# An antibody Fv against a Pseudomonas LprI-like protein

The target was the lysozyme inhibitor LprI-like N-terminal domain-containing protein from Pseudomonas turukhanskensis.

Target sequence: MPKWEKVRNDVEKRWAFLLQQAGQEPNPTSLKDLQAARSSWENYRDSFCESVSRTYGGAWASSHEADCRTRVGEDFLKSSSGYGW

Starting Fv, with heavy (HC) and light (LC) chains each numbered sequentially: VH: EVQLVESGPALVKPTQTLTLTCSFSGFSLSTNGLIVSWIRQPPGKALEWLALIEYFRSSDYITYSSSLKTRLTISKDTSKSQVVLTMTNMDPVDTATYYCARLEILDEPFDNGFDLWGRGTLVTVSS VL: QPVLTQPPSASGTPGQRVTISCSGSSSNIGKLSISWYQQVPGTAPKLLIYGNSKRPSGVPDRFSGSKSATSASLAISGLQSEDEADYYCAAIDYDGSEPLVFGGGTKLTVL

This is the structural model for those sequences.
């Protein structure tokens, strides 16, 4: 499995873990807030990385987008590390 | 199975335009990040990169070898699963085996490699 | 545009280790992504190494690649008679106007 696909899969797993934890909290607002955060983060990632690939891509548009999404995904894995709901 | 097959004339006269077709099976030309490239090899000589086309987010990104760019045009026909190369003003020095190949991201985002090649088609340029 | 220089030929005997070099004529290759291809005469090239040193599935671990700031190297250990082929390096420049170039090739003879 290519590393950029592995990071994509790890990001999906991390979100799923956080959402599952939040769903176990007595306060239903915890799950709603985290679902909204995921949606906002995905919109940021998609919009920013599409802009990067259209700006710097040339012959390598897909490589630049894969790199952008990998870097944003790695930042999320790092910043979300150690949190639990 | 994923395959690439080159087709075109075996013989071309000097000054004529060469048209080569790369036909795919097992994947779509509408696949995001699909890169197809043409490479040639004169008999007994080195590989020479010619052109590539990348389909990405509804746009085609095209690049040509700088030494040959005035003679080359690459395009695609999505309905036929084909990539087409034309090369104008053929000369006997352009006699070569012409390959199409897929250029894929194999691990990290900047780890592209030609992981799938056609078998090649020999084009002889002679009077 | 960059030129990749390879020795025109190389040789070794079965069981030996052979290296094939690939160097840039006028530019630092440290930023380039190097790949290596094997071509048995009469056949299409086959990918051996990508990303400077990575092997695709199905390529034996006796093939290895490395890169420095100025050159790249393909090493073949435990040389076998079926390794007799032409070997090409290729460089990808993700930042330059010329995105891709092949080296001149090296004909490996197994004695």
């Amino acid at each position: 499995m290519p590393k950029w696909e592995k990071v994509r899969n790890d990001v999906e797993k991390r979100w799923a873990f956080l959402l599952q934890q939040a769903g176990q909290e007595p306060n239903p607002t915890s799950l709603k807030d985290l679902q909204a955060a995921r949606s906002s983060w995905e919109n940021y990632r998609d919009s920013f990385c599409e802009s990067v690939s259209r700006t710097y891509g040339g012959a390598w548009a897909s490589s630049h987008e894969a790199d952008c999404r990998t870097r944003v995904g790695e930042d999320f894995l790092k910043s979300s590390s150690g949190y639990g709901w | 199975e994923v395959q690439l097959v080159e087709s075109g004339p075996a013989l071309v006269k000097p000054t004529q335009t060469l048209t080569l077709t790369c036909s795919f099976s097992g994947f779509s030309l509408s696949t995001n990040g699909l890169i197809v490239s043409w490479i040639r090899q004169p008999p007994g000589k080195a590989l020479e990169w010619l052109a590539l086309i990348e389909y990405f987010r509804s746009s085609d990104y095209i690049t040509y070898s700088s030494s040959l760019k005035t003679r080359l045009t690459i395009s695609k026909d999505t309905s036929k699963s084909q990539v087409v190369l034309t090369m104008t003003n053929m000369d006997p020095v352009d006699t070569a085996t012409y390959y199409c190949a897929r250029l894929e991201i194999l691990d990290e985002p900047f780890d592209n490699g030609f992981d799938l090649w056609g078998r090649g088609t020999l084009v002889t340029v002679s009077s | 545009q960059p030129v990749l220089t390879q020795p025109p030929s190389a040789s070794g005997t079965p069981g030996q280790r052979v290296t094939i070099s690939c160097s840039g004529s006028s530019s630092n290759i440290g930023k380039l992504s190097i790949s290596w291809y094997q071509q048995v005469p009469g056949t299409a090239p086959k990918l051996l190494i990508y990303g400077n040193s990575k092997r695709p599935s199905g390529v034996p671990d006796r093939f290895s690649g490395s890169k420095s700031a100025t050159s790249a190297s393909l090493a073949i250990s435990g040389l076998q008679s079926e390794d007799e082929a032409d070997y090409y390096c290729a460089a990808i420049d993700y930042d330059g106007s010329e995105p891709l170039v092949f080296g001149g090739g090296t004909k490996l003879t197994v004695l």

All structures were predicted, and the binding outcomes were computed from their interfaces rather than measured.

## CDR3 residues near target W4 and W60

The first variant was HC I105->Y, at a CDR-H3 isoleucine that lay against target W4 and S63. Predicted binding was essentially unchanged, and the starting design remained the current lead. The tyrosine touched S63 but not W4, so the larger side chain apparently found no extra surface to use.

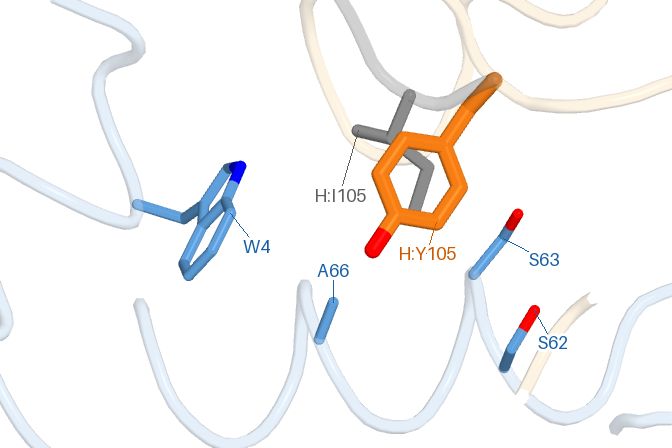
HC I105->Y, with the old side chain in gray, the new one in orange, and target W4, S62, S63 and A66 in blue. Only one of the repeated predictions is pictured each time, with dashes for its possible hydrogen bonds; the text follows the consensus of the predictions, so the two can differ.

LC Y94->F removed the hydroxyl from a CDR-L3 ring resting on target W60. Computed binding held level, and the substitution was not kept. The phenylalanine met target W60 and S63, suggesting that the ring could do this job without its hydroxyl.

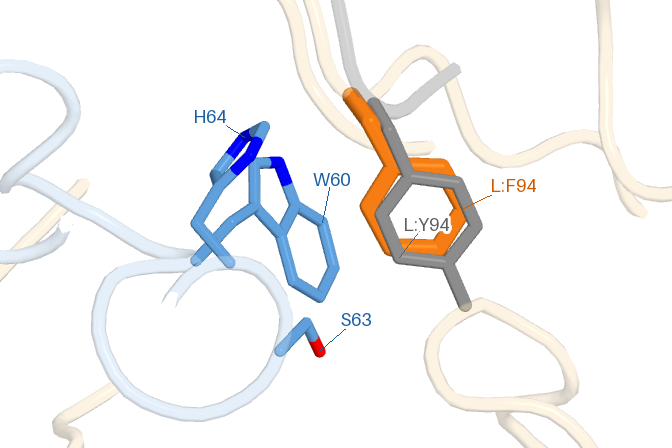
LC Y94->F beside target W60, S63 and H64.

## Heavy-chain loops along the target helices

HC R57->F replaced a CDR-H2 arginine that touched target E50 and formed a salt bridge with E65, while sitting near the positive R69. Predicted binding was stronger, and this variant became the current lead. The phenylalanine lay against target W4 and R69; HC F56 also reached W4 and A66, and HC Y61 gained a hydrogen bond to S53. Relief of charge repulsion, perhaps helped by the new packing, probably outweighed the lost salt bridge.

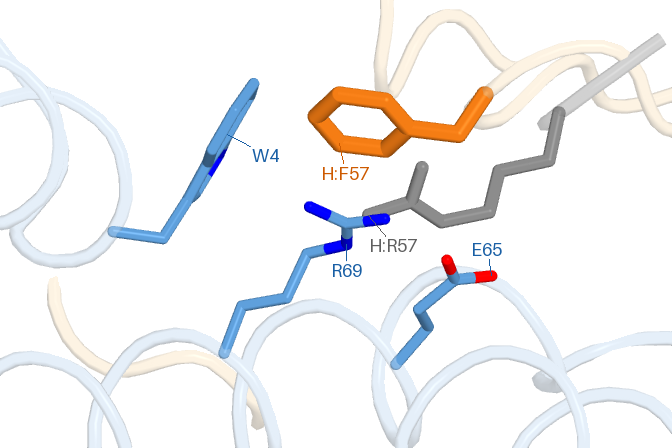
HC R57->F near target W4, E65 and R69, with the old binder laid onto the new pose.

In CDR-H3, HC F110->I exchanged a ring lying across target S63, H64 and D67 for a branched aliphatic side chain. By the model, the variant was far less likely to bind, and it was dropped. It could not be placed reliably on the target, so no new contacts could be read. Isoleucine may have been a poor substitute for a flat ring on this stretch of helix.

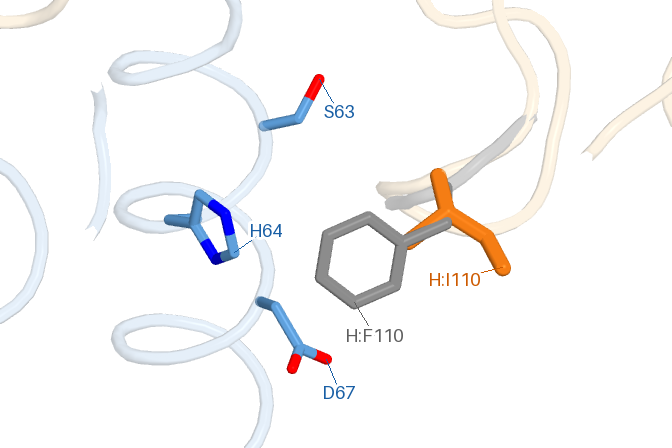
HC F110->I with target S63, H64 and D67.

HC F57->V/Y61->F altered two CDR-H2 rings. HC F57 had touched target W4 and R69, while HC Y61 hydrogen-bonded to S53 and contacted G57 and A61. Predicted binding stayed about the same, leaving the current lead in place. The valine made no lasting contact, and HC F61 sat against target G57, G58 and A61. This hinted that removing arginine at HC position 57 had mattered more than adding a ring, although the paired substitutions could have offset each other.

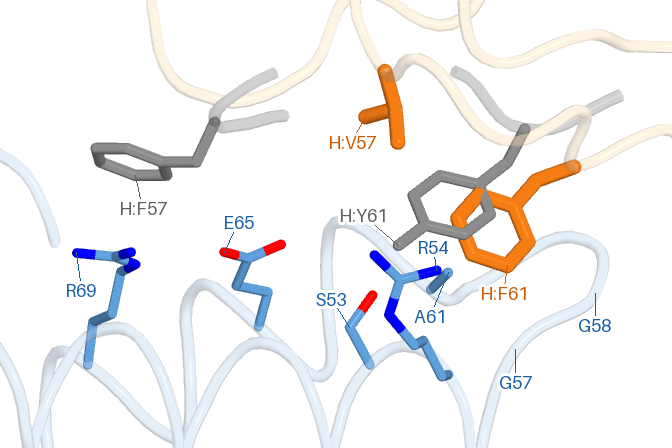
HC F57->V/Y61->F among target S53, R54, G57, G58, A61, E65 and R69.

HC S59->R lengthened a CDR-H2 residue that only grazed target E50. Computed binding went up, and the substitution was carried forward. The arginine lay along target E50 and formed salt bridges with E50 and E65, while HC F56 gained contact with R69. This arginine also came near target R69, but pairing with the neighboring carboxylates plausibly repaid that cost.

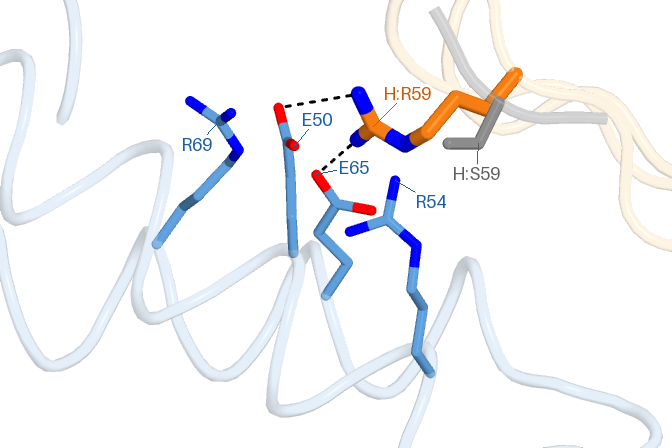
HC S59->R with target E50, R54, E65 and R69.

## Around the target W60 loop and the adjoining helix

HC N112->V/LC N52->D changed residues in CDR-H3 and CDR-L2, neither of which held a consistent target contact in the current lead. The pair was predicted to boost binding, and both substitutions were kept. HC V112 now met target W60, whereas LC D52 stayed out of contact. A nonpolar valine should suit the indole ring better than an amide does, but neither substitution was tested alone.

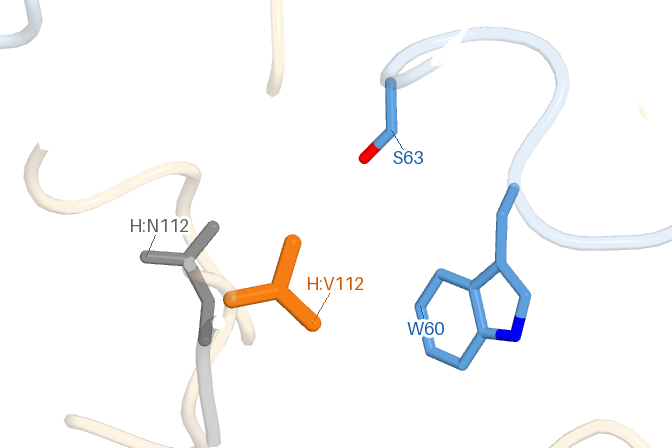
HC N112->V near target W60 and S63.

HC F110->M put a flexible side chain in place of the ring covering target S63, H64 and D67. Predicted binding was much weaker, and the phenylalanine stayed. Methionine reached the same residues, so the contacts alone did not explain the drop. The breadth and rigidity of the ring may have mattered more than hydrophobicity as such.

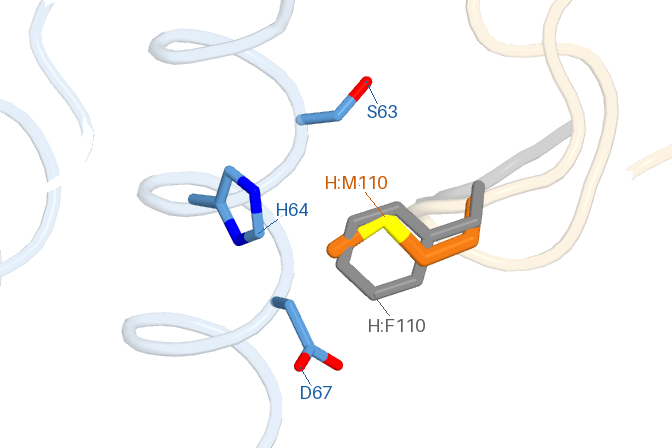
HC F110->M against target S63, H64 and D67.

LC G30->E/E98->G added an acid to CDR-L1 and removed one from CDR-L3, at positions with no regular hold on the target. Computed binding went down, and the pair was set aside. LC E30 made no stable contact, and LC G98 only brushed target A59. Elsewhere, HC N32 lost target W4, and HC I35 and HC E54 lost interactions with W60. An indirect shift in the loops seemed possible, though it could not be assigned to either substitution.

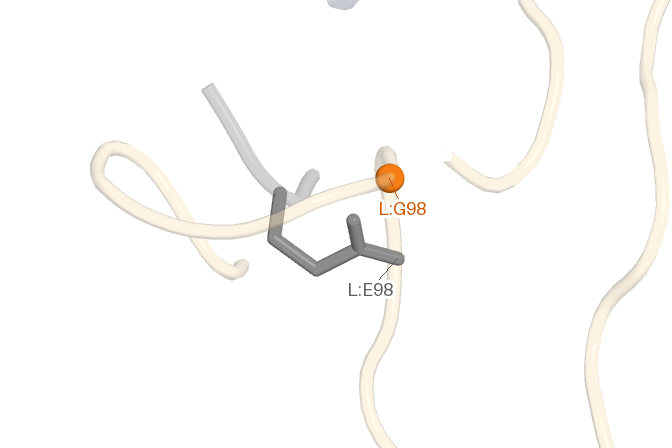
LC E98->G, with no target residue close enough to be drawn.

## CDR-H1, CDR-H2 and the interface rim

HC I35->G/S58->G removed a CDR-H1 side chain touching target W60 and a CDR-H2 side chain with no settled partner. The model found the variant about as likely to bind as the current lead, and it was not adopted. Neither glycine engaged the target. HC E54 lost hydrogen bonds to the backbone of target W60 and A61, while HC Y61 gained contact with S62 and a hydrogen bond to E65. These changes may have canceled out.

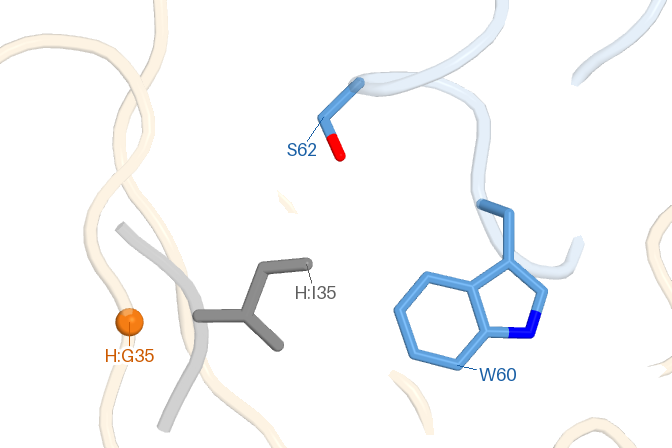
HC I35->G beside target W60 and S62.

HC R59->M/E108->T neutralized the arginine bridging target E50 and E65 and the CDR-H3 glutamate paired with target K3. This was predicted to diminish binding, so both charges were retained. The methionine found no lasting partner, the threonine scarcely reached K3, and HC F57 lost contact with target R8. The missing salt bridges were the likely cause, with the share of each site unresolved.

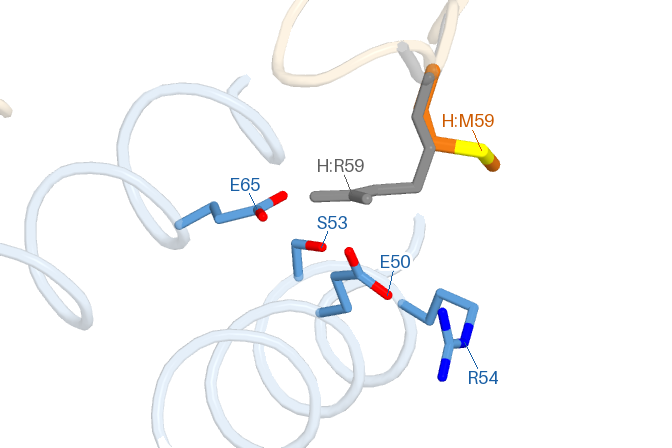
HC R59->M with target E50, S53, R54 and E65.

HC S58->G was then tested alone, at a serine that did not engage the target. Computed binding hardly moved, and the current lead stood. The glycine made no contact either, consistent with a side chain that contributed little to the interface.

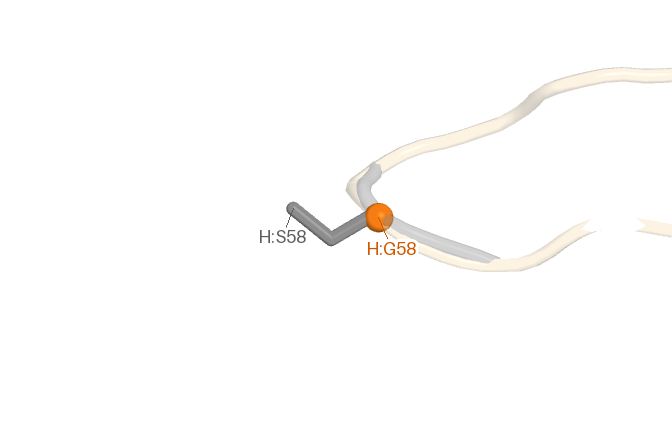
HC S58->G, with no target residue near enough to show.

HC I35->G/LC G30->E combined removal of the isoleucine on target W60 with an acid at a CDR-L1 position that lacked a target partner. By the model, this variant was more likely to bind, and it became the current lead. Neither new residue held the target directly. HC E54 again gave up its bonds to the target backbone as HC Y61 engaged S62 and E65, and this time LC D95 also hydrogen-bonded to target H64. That bond may have tipped the balance. Each substitution had appeared in another pair without benefit, so their effects may have depended on context.

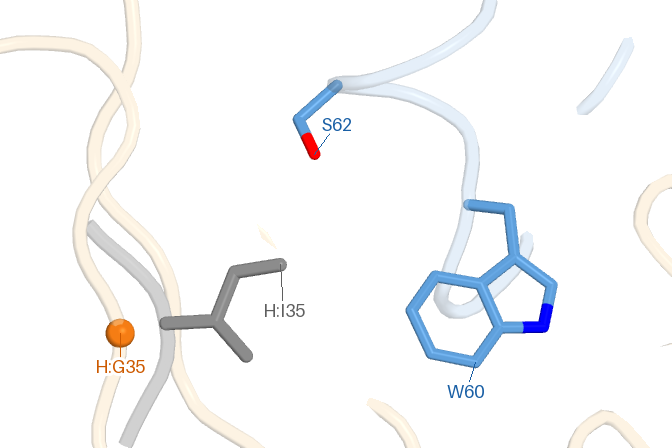
HC I35->G with target W60 and S62.

## Aromatic contacts from target W60 to R69

LC Y94->H changed a ring that touched target W60 and S63, at a residue whose backbone hydrogen-bonded to H64. Predicted binding was weaker, and the tyrosine was retained. Histidine kept the backbone bond and lay against target W60 and H64, but the hydrogen bonds from LC D95 to H64 and from HC T63 to the A59 backbone disappeared. Since phenylalanine had been tolerated earlier, the site seemed to prefer a larger, less polar ring.

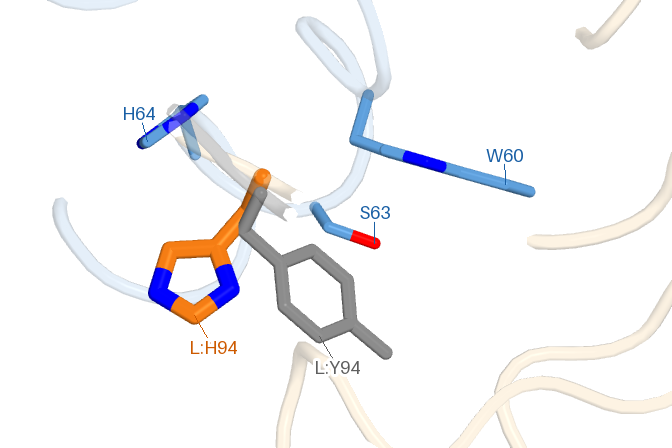
LC Y94->H beside target W60, S63 and H64.

HC L106->R/F110->V replaced a CDR-H3 leucine that skimmed target P2 and the ring over S63, H64 and D67. Computed binding fell sharply, and neither substitution was kept. The arginine only brushed target P2 and K3, the valine had no stable contact, and LC D95 lost its bond to H64. Loss of the ring was the likelier cause, given the earlier variants at HC F110.

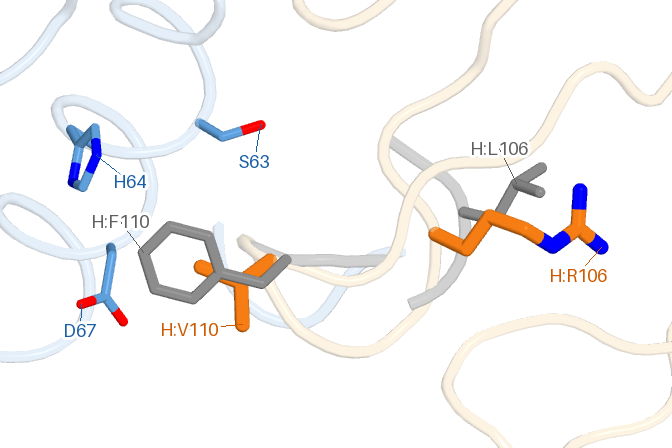
HC L106->R/F110->V with target S63, H64 and D67.

HC E54->Y/P109->Y introduced tyrosines into CDR-H2 and CDR-H3. The glutamate had hydrogen-bonded to target S62; the proline had rested on A66 and D67, with a backbone hydrogen bond to S63. The pair was predicted to diminish binding greatly and was discarded. HC Y54 kept the S62 bond, contacted target W60 and S62, and bonded to the A59 backbone, but HC Y109 lost hold of the target. Removing the proline may have disturbed CDR-H3, although a cost from HC Y54 could not be excluded.

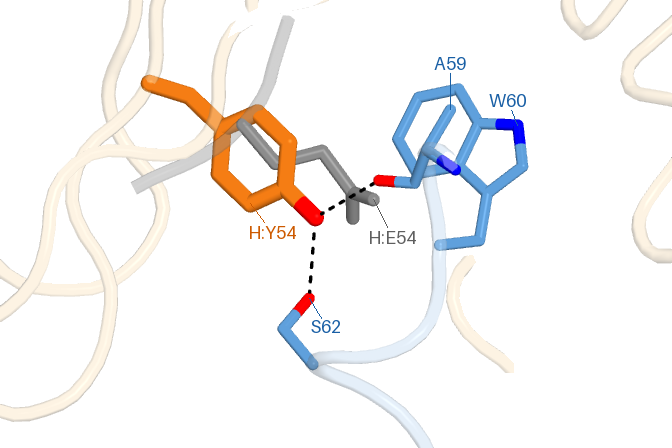
HC E54->Y near target A59, W60 and S62.

HC F56->Y/R59->H added a hydroxyl to the ring touching target W4, E65 and A66, and replaced the arginine paired with E50 and E65. The model rated the variant less likely to bind, so the current lead was unchanged. HC Y56 kept the ring's contacts and added target R69, but HC H59 only just reached E50. Shorter and mostly uncharged, histidine formed no salt bridges, which probably explained the decline, though the tyrosine was not tested separately.

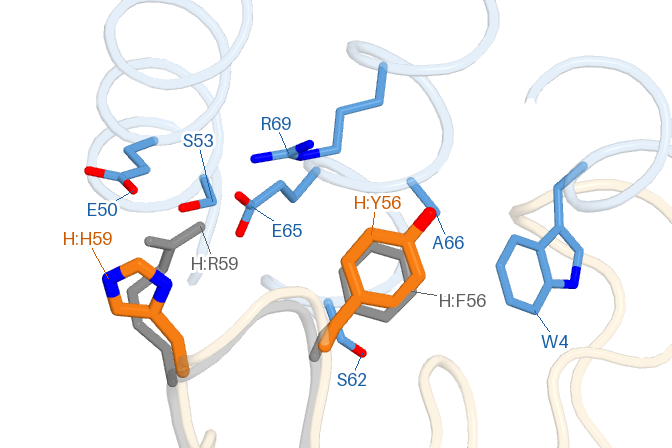
HC F56->Y/R59->H among target W4, E50, S53, S62, E65, A66 and R69.

HC F110->V, on its own, shortened the side chain spanning target S63, H64 and D67. Predicted binding was far weaker, and the variant was rejected. Valine made no persistent contact, apparently being too short to reach the helix. This substitution was therefore enough for a large loss without HC L106->R.

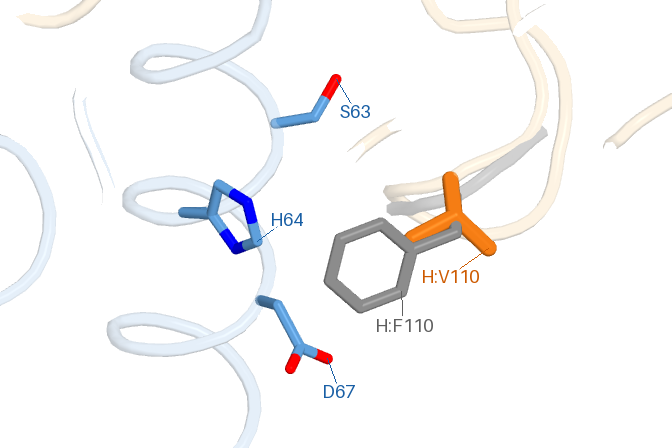
HC F110->V with target S63, H64 and D67.

## The whole interface

The best design carried HC I35->G/R57->F/S59->R/N112->V and LC G30->E/N52->D. Its predicted binding was far stronger than that of the starting Fv, and its interface was modelled with confidence.

Final Fv: VH: EVQLVESGPALVKPTQTLTLTCSFSGFSLSTNGLGVSWIRQPPGKALEWLALIEYFFSRDYITYSSSLKTRLTISKDTSKSQVVLTMTNMDPVDTATYYCARLEILDEPFDVGFDLWGRGTLVTVSS VL: QPVLTQPPSASGTPGQRVTISCSGSSSNIEKLSISWYQQVPGTAPKLLIYGDSKRPSGVPDRFSGSKSATSASLAISGLQSEDEADYYCAAIDYDGSEPLVFGGGTKLTVL

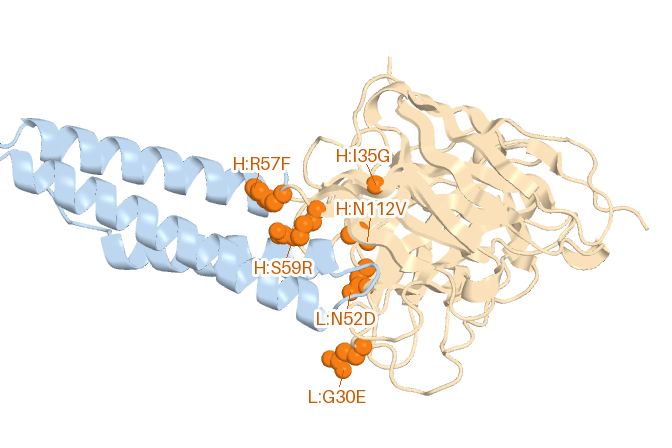
The final complex, with the target in pale blue, the binder in pale orange, and side chains that differ from the start as orange spheres.

The predictions favored, most clearly, phenylalanine at HC 110 across target S63, H64 and D67; isoleucine, methionine and valine all carried large costs. They also favored arginine at HC 59, within reach of target E50 and E65, and an uncharged, nonpolar residue at HC 57 near R69. Target W60 was best served by nonpolar neighbors, including HC L52, L103 and V112 and LC I92, P99 and L100, with tyrosine or phenylalanine at LC 94. Weaker evidence, from contacts and paired substitutions, supported keeping HC P109 against the helix, HC F56 on target W4 and HC E108 opposite target K3, and combining HC G35 with LC E30.

By the model, a binder should avoid an aliphatic side chain at HC 110, arginine at HC 57, histidine at LC 94 and loss of the long positive side chain at HC 59.